User: How does this 92-residue minibinder sit on its target, a chemoreceptor zinc-binding domain-containing protein from Rhodobacterales?

Target: MSTPEIYQKLTDAIGAHGAWKHRLRVAVHMNDRQDLVKDAGDHHNCAFGRWLDGLSPEVRGSQEAQETIRRHAEFHSKASKVAQKIVLGQKDLALALLDAEFSEASKVLTSAVSRWKFAVSR

Starting design: MEKRERLRRLIEELRKRMREVFRRLLREAKKGGYVNININIDGVLVYFYYDPIFDDLEVQLIVPDDEEEKEILLKEVEELLKEMKKKLKKLR

A model of the two together, with the target as the first chain:
């Protein structure tokens, strides 16, 4: 896989995962997100997760790729926790998780992806 | 380019680009929903996240290899963000 292709995929991932806070916050207010829990929790089945799973051992072996894989799984874990509270009708707890540990996981993932973008740009 | 000169230039460019980004955020937000805009200023990445439904504007700054520069630029971003949020309230 070429460096420009990796760079573009990492750029797309930032955009796609950046929208999750909005998606989860809307779901708190709409009170109907059965498929939300499925989508939030399955980091292997989102487009970026599938792309990560398909990478060669050489590309996956880099420190930046490994950190991104770990932070991506953590991101979806935190998103799933928020989604589970939404489904249970626990709106105050869902918002607390969203603004605390989910928001932190989102920033950490964006930082890891950005470090990988810097690494492939050099 | 010297570090102080680079930082002064980055701050000036950041201020200029923030006004442009603010206008873009408003235009794209009128189409509905969440807006994500990113810019690159000489290697400094700035991500803007705007949710017009909840009036939530966030900015994340990524500065490679310089914690001192990051701290200074973060203060500038925080000041500019307060100004942008104030202008958003006046438009509402």
């Amino acid at each position: 896989m070429s460096t420009p292709e990796i760079y573009q995929k990492l750029t797309d991932a930032i955009g796609a995962h950046g929208a999750w806070k909005h998606r989860l916050r809307v779901a708190v207010h709409m009170n109907d997100r059965q498929d939300l829990v499925k989508d939030a929790g399955d980091h292997h089945n989102c487009a970026f997760g599938r792309w990560l799973d398909g990478l060669s051992p050489e590309v996956r072996g880099s420190q930046e790729a490994q950190e991104t894989i770990r932070r991506h799984a953590e991101f979806h874990s935190k998103a799933s926790k928020v989604a589970q509270k939404i489904v249970l009708g626990q709106k105050d707890l869902a918002l607390a998780l969203l603004d605390a540990e989910f928001s932190e996981a989102s920033k950490v993932l964006t930082s890891a992806v950005s470090r990988w973008k810097f690494a492939v740009s050099r | 380019m010297e570090k102080r000169e680079r930082l002064r230039r980055l701050i000036e460019e950041l201020r200029k680009r923030m006004r442009e980004v603010f206008r873009r955020l408003l235009r794209e937000a009128k189409k509905g929903g969440y807006v994500n805009i990113n810019i690159n200023i000489d290697g400094v990445l700035v991500y803007f996240y705007y949710d017009p439904i909840f009036d939530d504007l966030e900015v994340q700054l990524i500065v490679p290899d310089d914690e001192e520069e990051k701290e200074i630029l973060l203060k500038e971003v925080e000041e500019l963000l307060k100004e942008m949020k104030k202008k958003l309230k006046k438009l509402r």

Model: Its strands and loops lie across the target's helices. Binder Y34, Y47, Y49 and D51 cover the stretch from target I14 to H22, with binder F54 against target R25, V26 and H29. Binder D56 and E58 form salt bridges with target R25 and K21, while binder L45, I62 and P64 gather around target F118. All structures and outcomes here are computed, with no experimental check. Each mutant is compared with the reference, the best design so far.

User: Is Y34Q with F54N and E58R expected to increase affinity?

Model: No; a large decrease is expected, with no reliable pose. Two aromatic contacts go, and a positive charge replaces the partner of target K21. Any of these could be responsible.

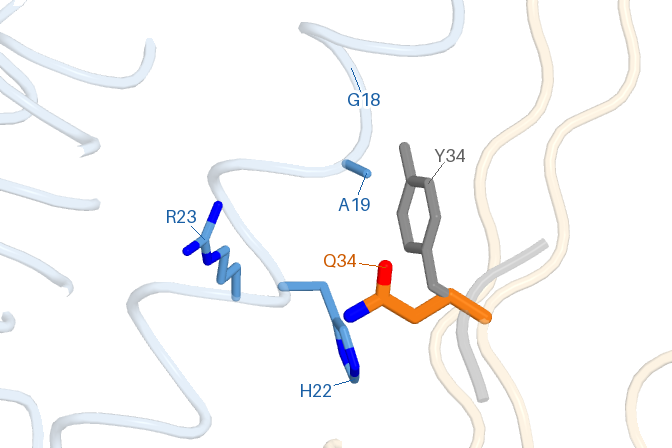
Y34Q overlaid on the earlier pose near target G18, A19 and H22, with the old side chain gray, the new orange and target residues blue. Throughout, dashed lines are the polar contacts of just the one model drawn; the text counts only contacts that most of the models share.

User: Say whether F54R hurts or helps binding.

Model: It hurts badly in the prediction, leaving no dependable placement. Arginine probably suffers beside target R25, a like charge against which the phenylalanine rests.

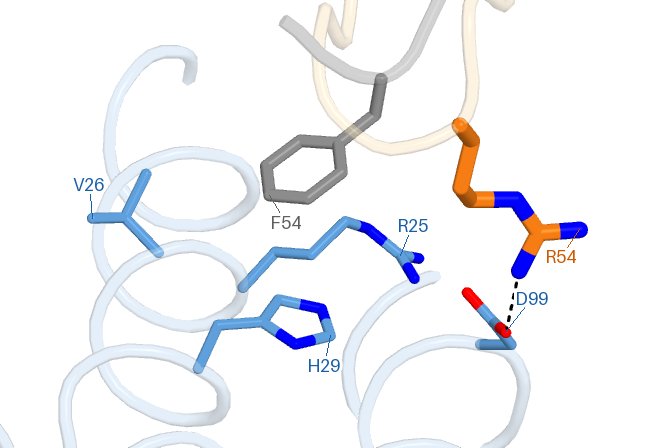
F54R with target R25, V26 and H29.

User: Can you tell me whether N40E improves or worsens binding?

Model: It improves predicted binding and becomes the reference. Binder N40, on the first strand, has no steady partner, whereas glutamate hydrogen-bonds to target Y7 and forms a salt bridge with target K117. The added reach and charge seem to outweigh hydrogen bonds lost elsewhere.

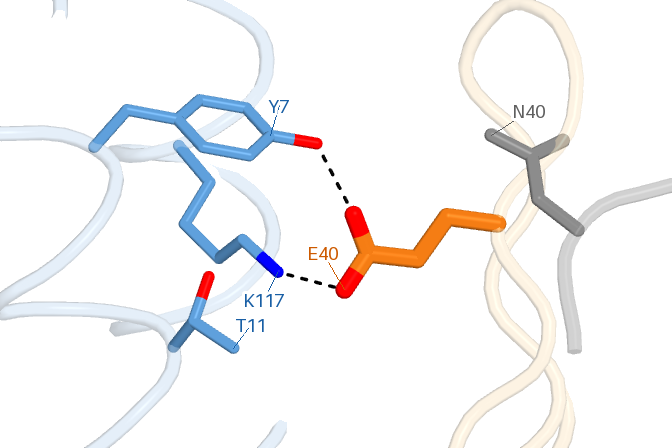
N40E with target Y7 and K117.

User: Does F54T improve binding, or is it a liability?

Model: Neither; it's predicted to be neutral, so the reference stays. Threonine keeps only the contact with target R25, but neighboring binder I53 now meets target R25 and V26, perhaps compensating for the missing ring.

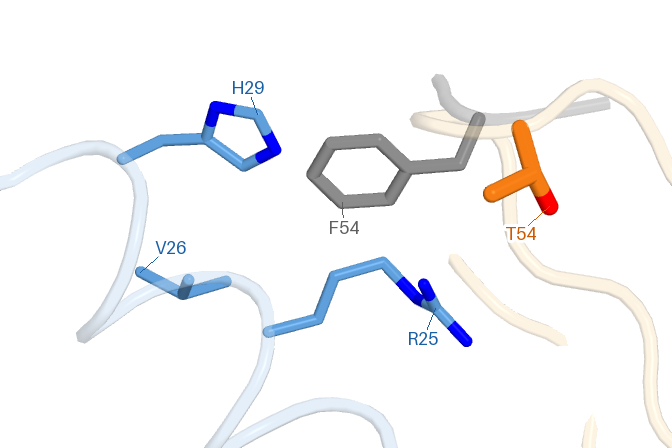
F54T with target R25, V26 and H29.

User: Are Y34R, N36D, Y47F and F54N together likely to make the binder stickier?

Model: No, it's predicted to be far less sticky, and its position becomes uncertain. All four original residues touch the target, including binder N36, which hydrogen-bonds to the backbone of target G15, so no single cause stands out.

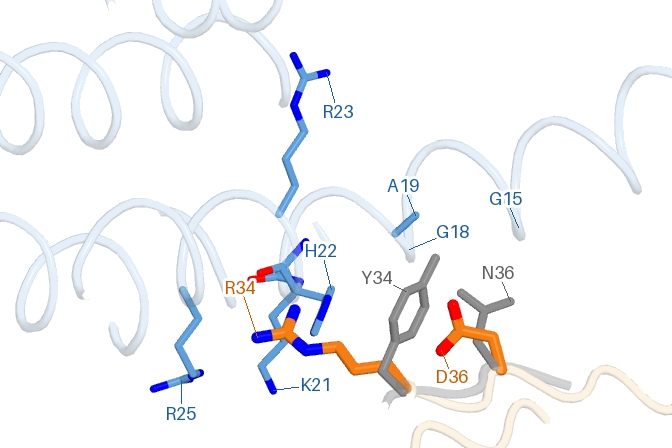
Y34R and N36D overlaid on the earlier pose near target G15, A19 and H22.

User: Sort V44R with L45N, Y49L and D65S into one of three bins: stronger binder, weaker binder, or no change.

Model: A much weaker binder, as modelled, with no convincing pose. Losing binder Y49's ring against target K21 and H22, or binder D65's salt bridge to target R115, may contribute.

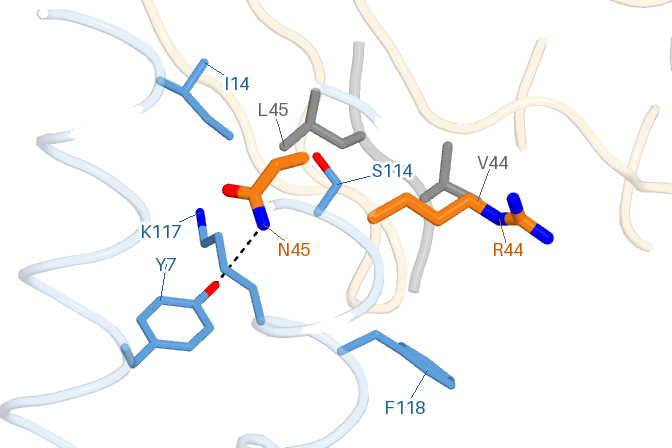
L45N and V44R with target S114, K117 and F118.

User: Is Y34F expected to increase affinity?

Model: Yes, an increase is expected, and it is carried forward. Either ring at this loop position rests on target A19 and H22, so the hydroxyl appears dispensable. Binder E40 adds packing against target Y7, but the contacts don't clearly explain the gain.

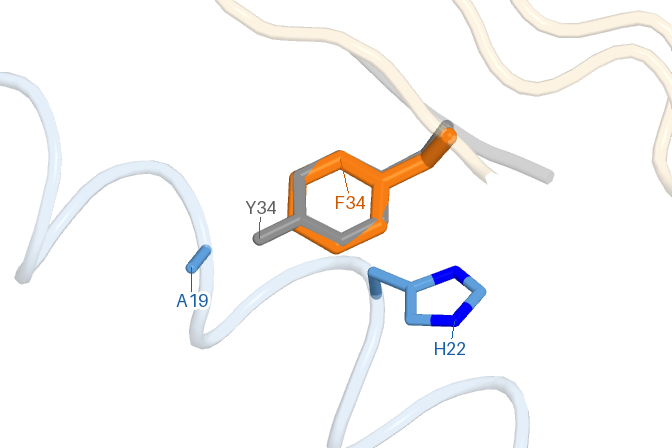
Y34F with target A19 and H22.

User: Say whether L45I hurts or helps binding.

Model: It hurts predicted binding and is dropped. This second-strand residue keeps target F118 and adds target S114, while binder I62 loses target S111. Those small shifts offer no clear cause.

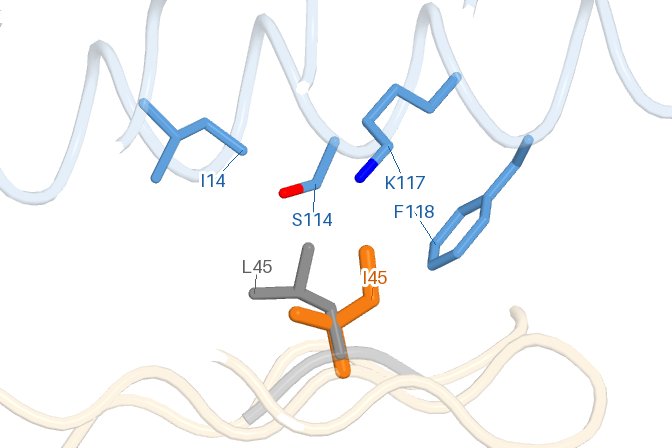
L45I with target S114 and F118.

User: Can you tell me whether F34Y with G43W, Q60Y and I62S improves or worsens binding?

Model: It worsens predicted binding sharply, and no trustworthy pose emerges. Besides reversing the helpful Y34F, it may disrupt the third strand's fit, where binder Q60 meets target K107 and T110 and binder I62 meets target S111 and S114.

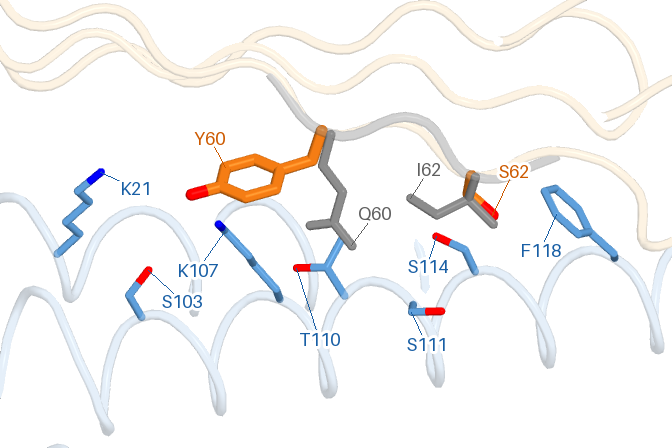
Q60Y and I62S overlaid on the earlier pose near target K107, T110, S111 and S114.

User: Does E58A improve binding, or is it a liability?

Model: It's a severe predicted liability, leaving the binder without a clear placement. Alanine cannot form the third strand's salt bridge to target K21, which suggests that this charge pair anchors the interface.

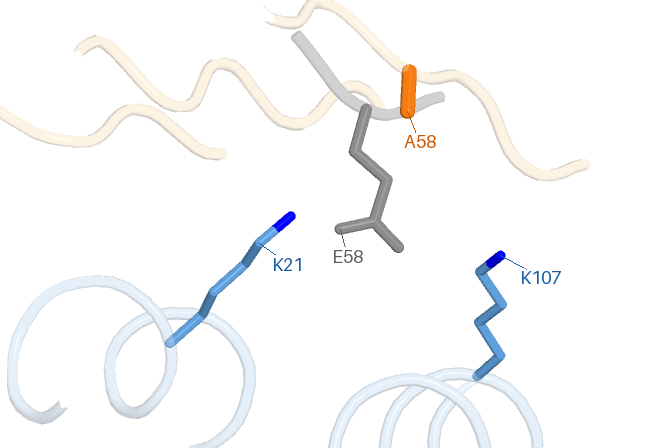
E58A overlaid on the earlier pose near target K21 and K107.

User: Are G43E, Y47K and Y49W together likely to make the binder stickier?

Model: No, far less sticky is the prediction, with the pose unresolved. Lysine puts a charge where binder Y47 meets the hydrophobic target I14, and tryptophan may crowd target K21 and H22, though the effects can't be separated.

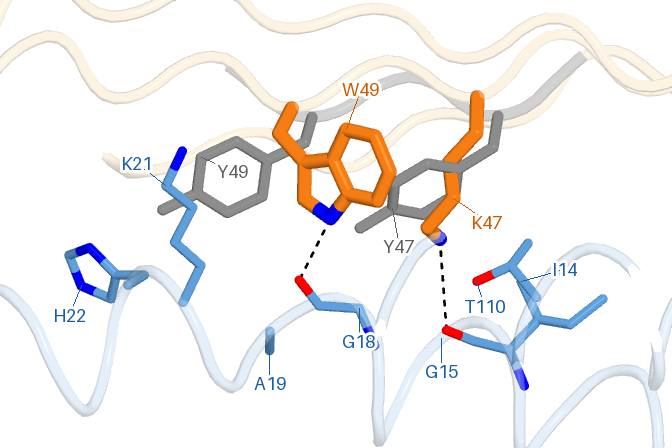
Y49W and Y47K with target I14, K21 and H22.

User: Sort R19K with N36Y, Y49F and P64E: stronger binder, weaker binder, or no change.

Model: A much stronger binder by prediction, and the new reference. Binder Y36 trades asparagine's hydrogen bond to the target G15 backbone for one to the target T11 backbone, and lies against target I14 and G15. The ring at binder position 49 shifts from target K21 and H22 to I14 and G18. Since glycines lack side chains, this helix face plausibly offers rings a flat seat.

Binder E64, replacing a proline with no steady contact, touches target F118 and pairs with target R122. Binder position 19 stays out of the interface. No substitution can take sole credit.

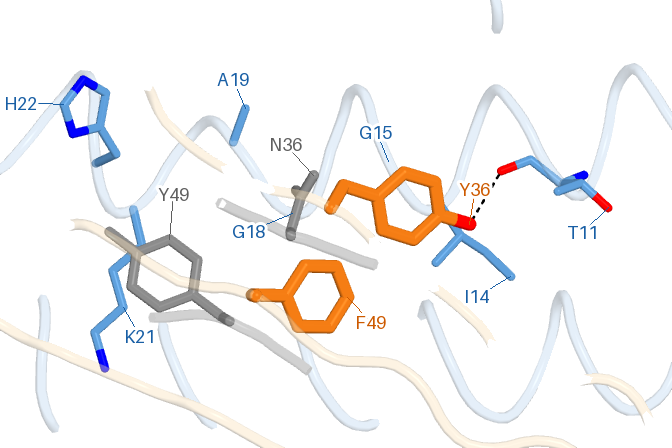
Y49F and N36Y with target T11, I14, G15 and G18.

User: Is L45I expected to increase affinity in this reference?

Model: No; no change is expected, so leucine stays. Isoleucine keeps target F118 but loses target S114, while binder I62 regains target S111. Its earlier cost apparently depends on the surrounding residues.

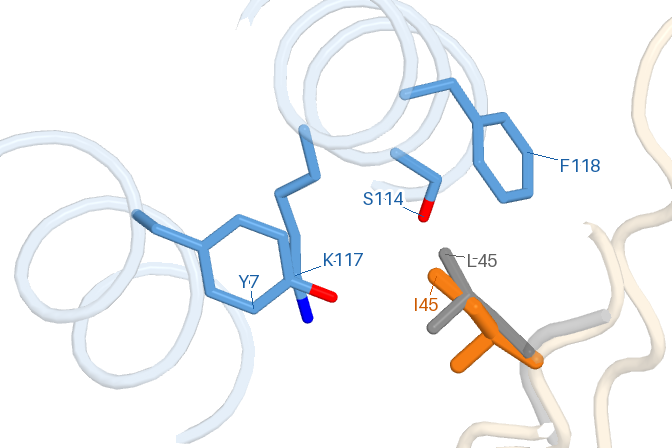
L45I with target S114, K117 and F118.

User: Say whether L45F hurts or helps binding.

Model: Neither, as computed, and the reference stands. The ring adds target Y7 and K117 to leucine's contacts, but binder I62 loses target F118 and binder D56 loses its salt bridge to target R25. Gains and losses may cancel.

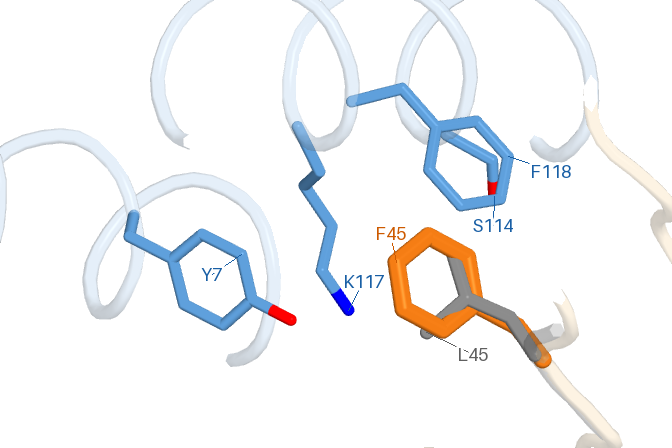
L45F with target Y7, S114, K117 and F118.

User: Can you tell me whether Y47W improves or worsens binding?

Model: It worsens predicted binding. On the second strand, tryptophan retains target I14, T110 and S114 and reaches T11, but loses the hydrogen bond to target K117. Binder Y36 also loses its hold on target T11 and I14, suggesting that the larger ring crowds it.

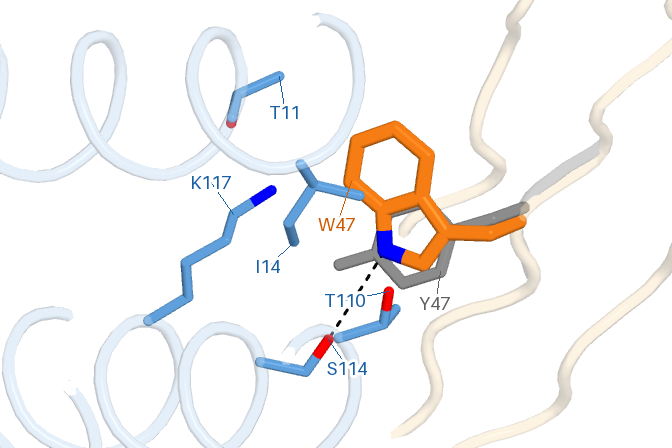
Y47W with target T11, I14, T110 and S114.

User: Does D51E improve binding, or is it a liability?

Model: It's a predicted liability. Aspartate touches and hydrogen-bonds to target H22, whereas glutamate lies against target V26 instead, and binder F34 and Y36 shift their contacts. With charge unchanged, the shorter reach seems to matter.

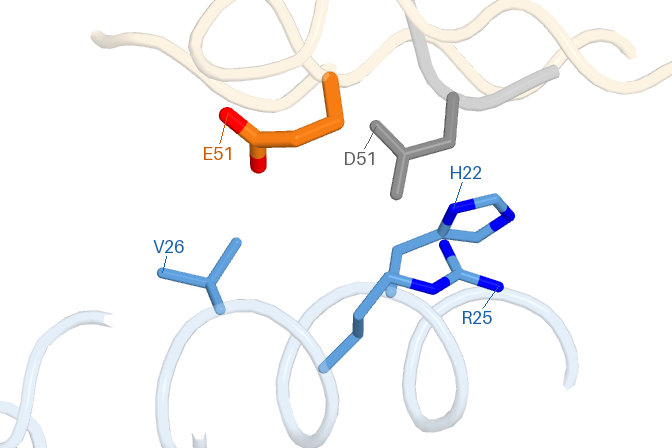
D51E with target H22 and V26.

User: Are G33P, L45F and Y47H together likely to make the binder stickier?

Model: Yes, it's predicted to be stickier, and all three enter the reference. Binder P33 touches target H22, where glycine has no steady contact, and may stiffen the loop. Binder F45 spans target S114, K117 and F118. Binder H47 keeps tyrosine's packing and its hydrogen bond to target S114, though not the one to K117. L45F alone is neutral, so the gain probably involves the other substitutions or the combination.

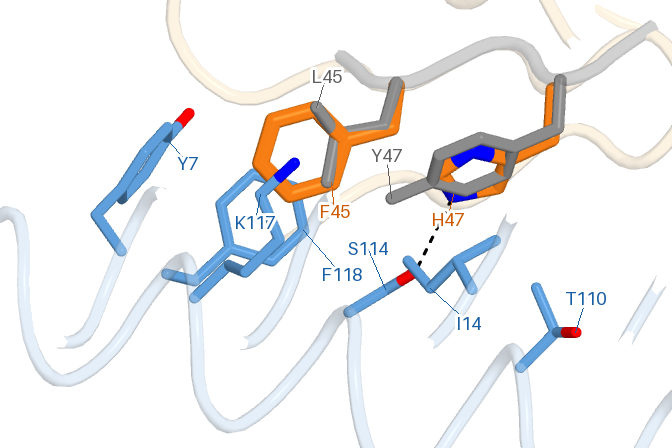
Y47H and L45F with target I14, S114, K117 and F118.

User: Sort I62V with L91A and R92Q: stronger binder, weaker binder, or no change.

Model: No change is predicted, so none is kept. Valine still touches target S114 while losing S111, apparently at little cost. Binder positions 91 and 92 have no steady target contact before or after.

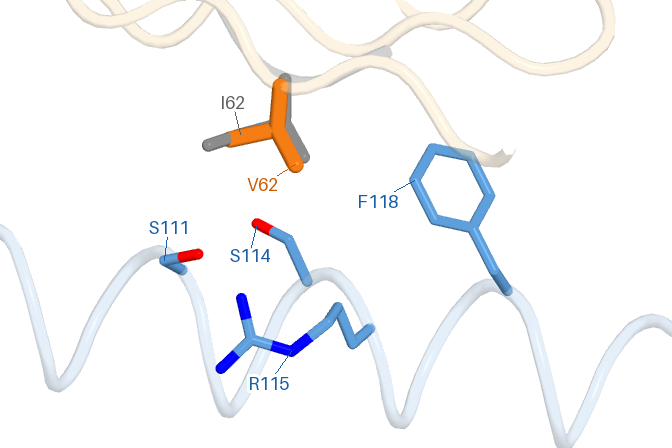
I62V with target S111 and S114.

User: Is P33G with F34V and E58M expected to increase affinity?

Model: No; a large decrease is expected. Binder G33 loses target H22, binder V34 keeps that histidine but loses target G18 and A19, and methionine gives up the salt bridge to target K21. That last loss echoes E58A, although the loop substitutions may also matter.

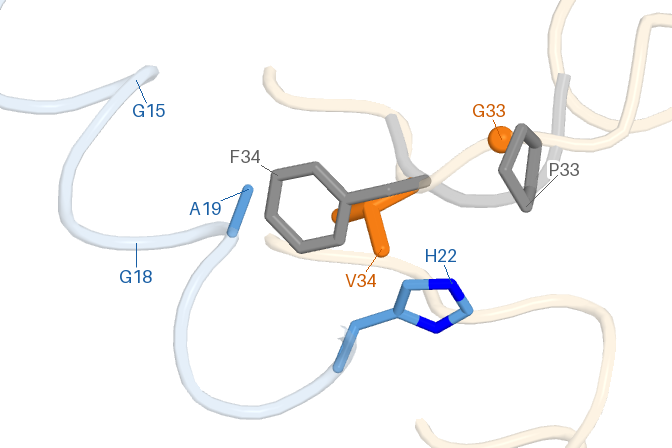
F34V and P33G with target G18, A19 and H22.

User: Which design is best overall?

Model: The reference carrying R19K, G33P, Y34F, N36Y, N40E, L45F, Y47H, Y49F and P64E. It is predicted to bind far better than the start, with a confidently modelled interface.

Final design: MEKRERLRRLIEELRKRMKEVFRRLLREAKKGPFVYINIEIDGVFVHFFYDPIFDDLEVQLIVEDDEEEKEILLKEVEELLKEMKKKLKKLR

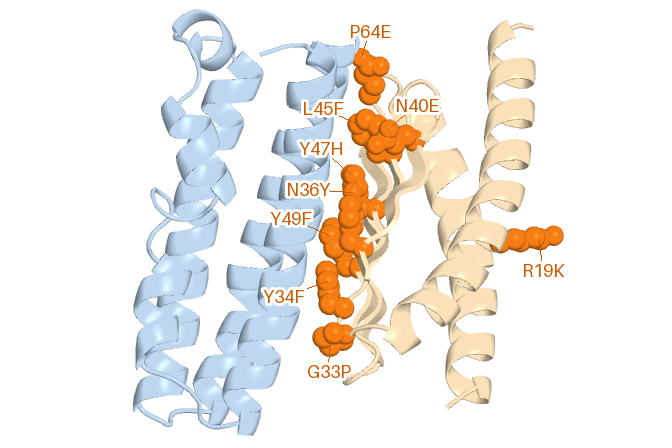
The final complex, with the target pale blue, the binder pale orange and side chains that differ from the start as orange spheres.

User: What does this target want from a binder?

Model: The predictions favor rings over the target's I14-to-H22 helix face, supplied by binder F34, Y36 and F49, with P33 alongside. Of these, only F34's benefit is isolated. They also favor well-placed acids around that patch: binder E58 for target K21, binder E40 for target Y7 and K117, and the short binder D51 for target H22.

Along target K107 to F118, the favored design uses hydrophobic binder residues at 45 and 62, a modest hydrogen-bonding ring at 47, and polar Q60 and E64. Binder position 54 accepts phenylalanine or threonine.

The predictions argue against removing the binder's acid at 58, lengthening it at 51, putting tryptophan at 47, or placing arginine at 54 beside target R25.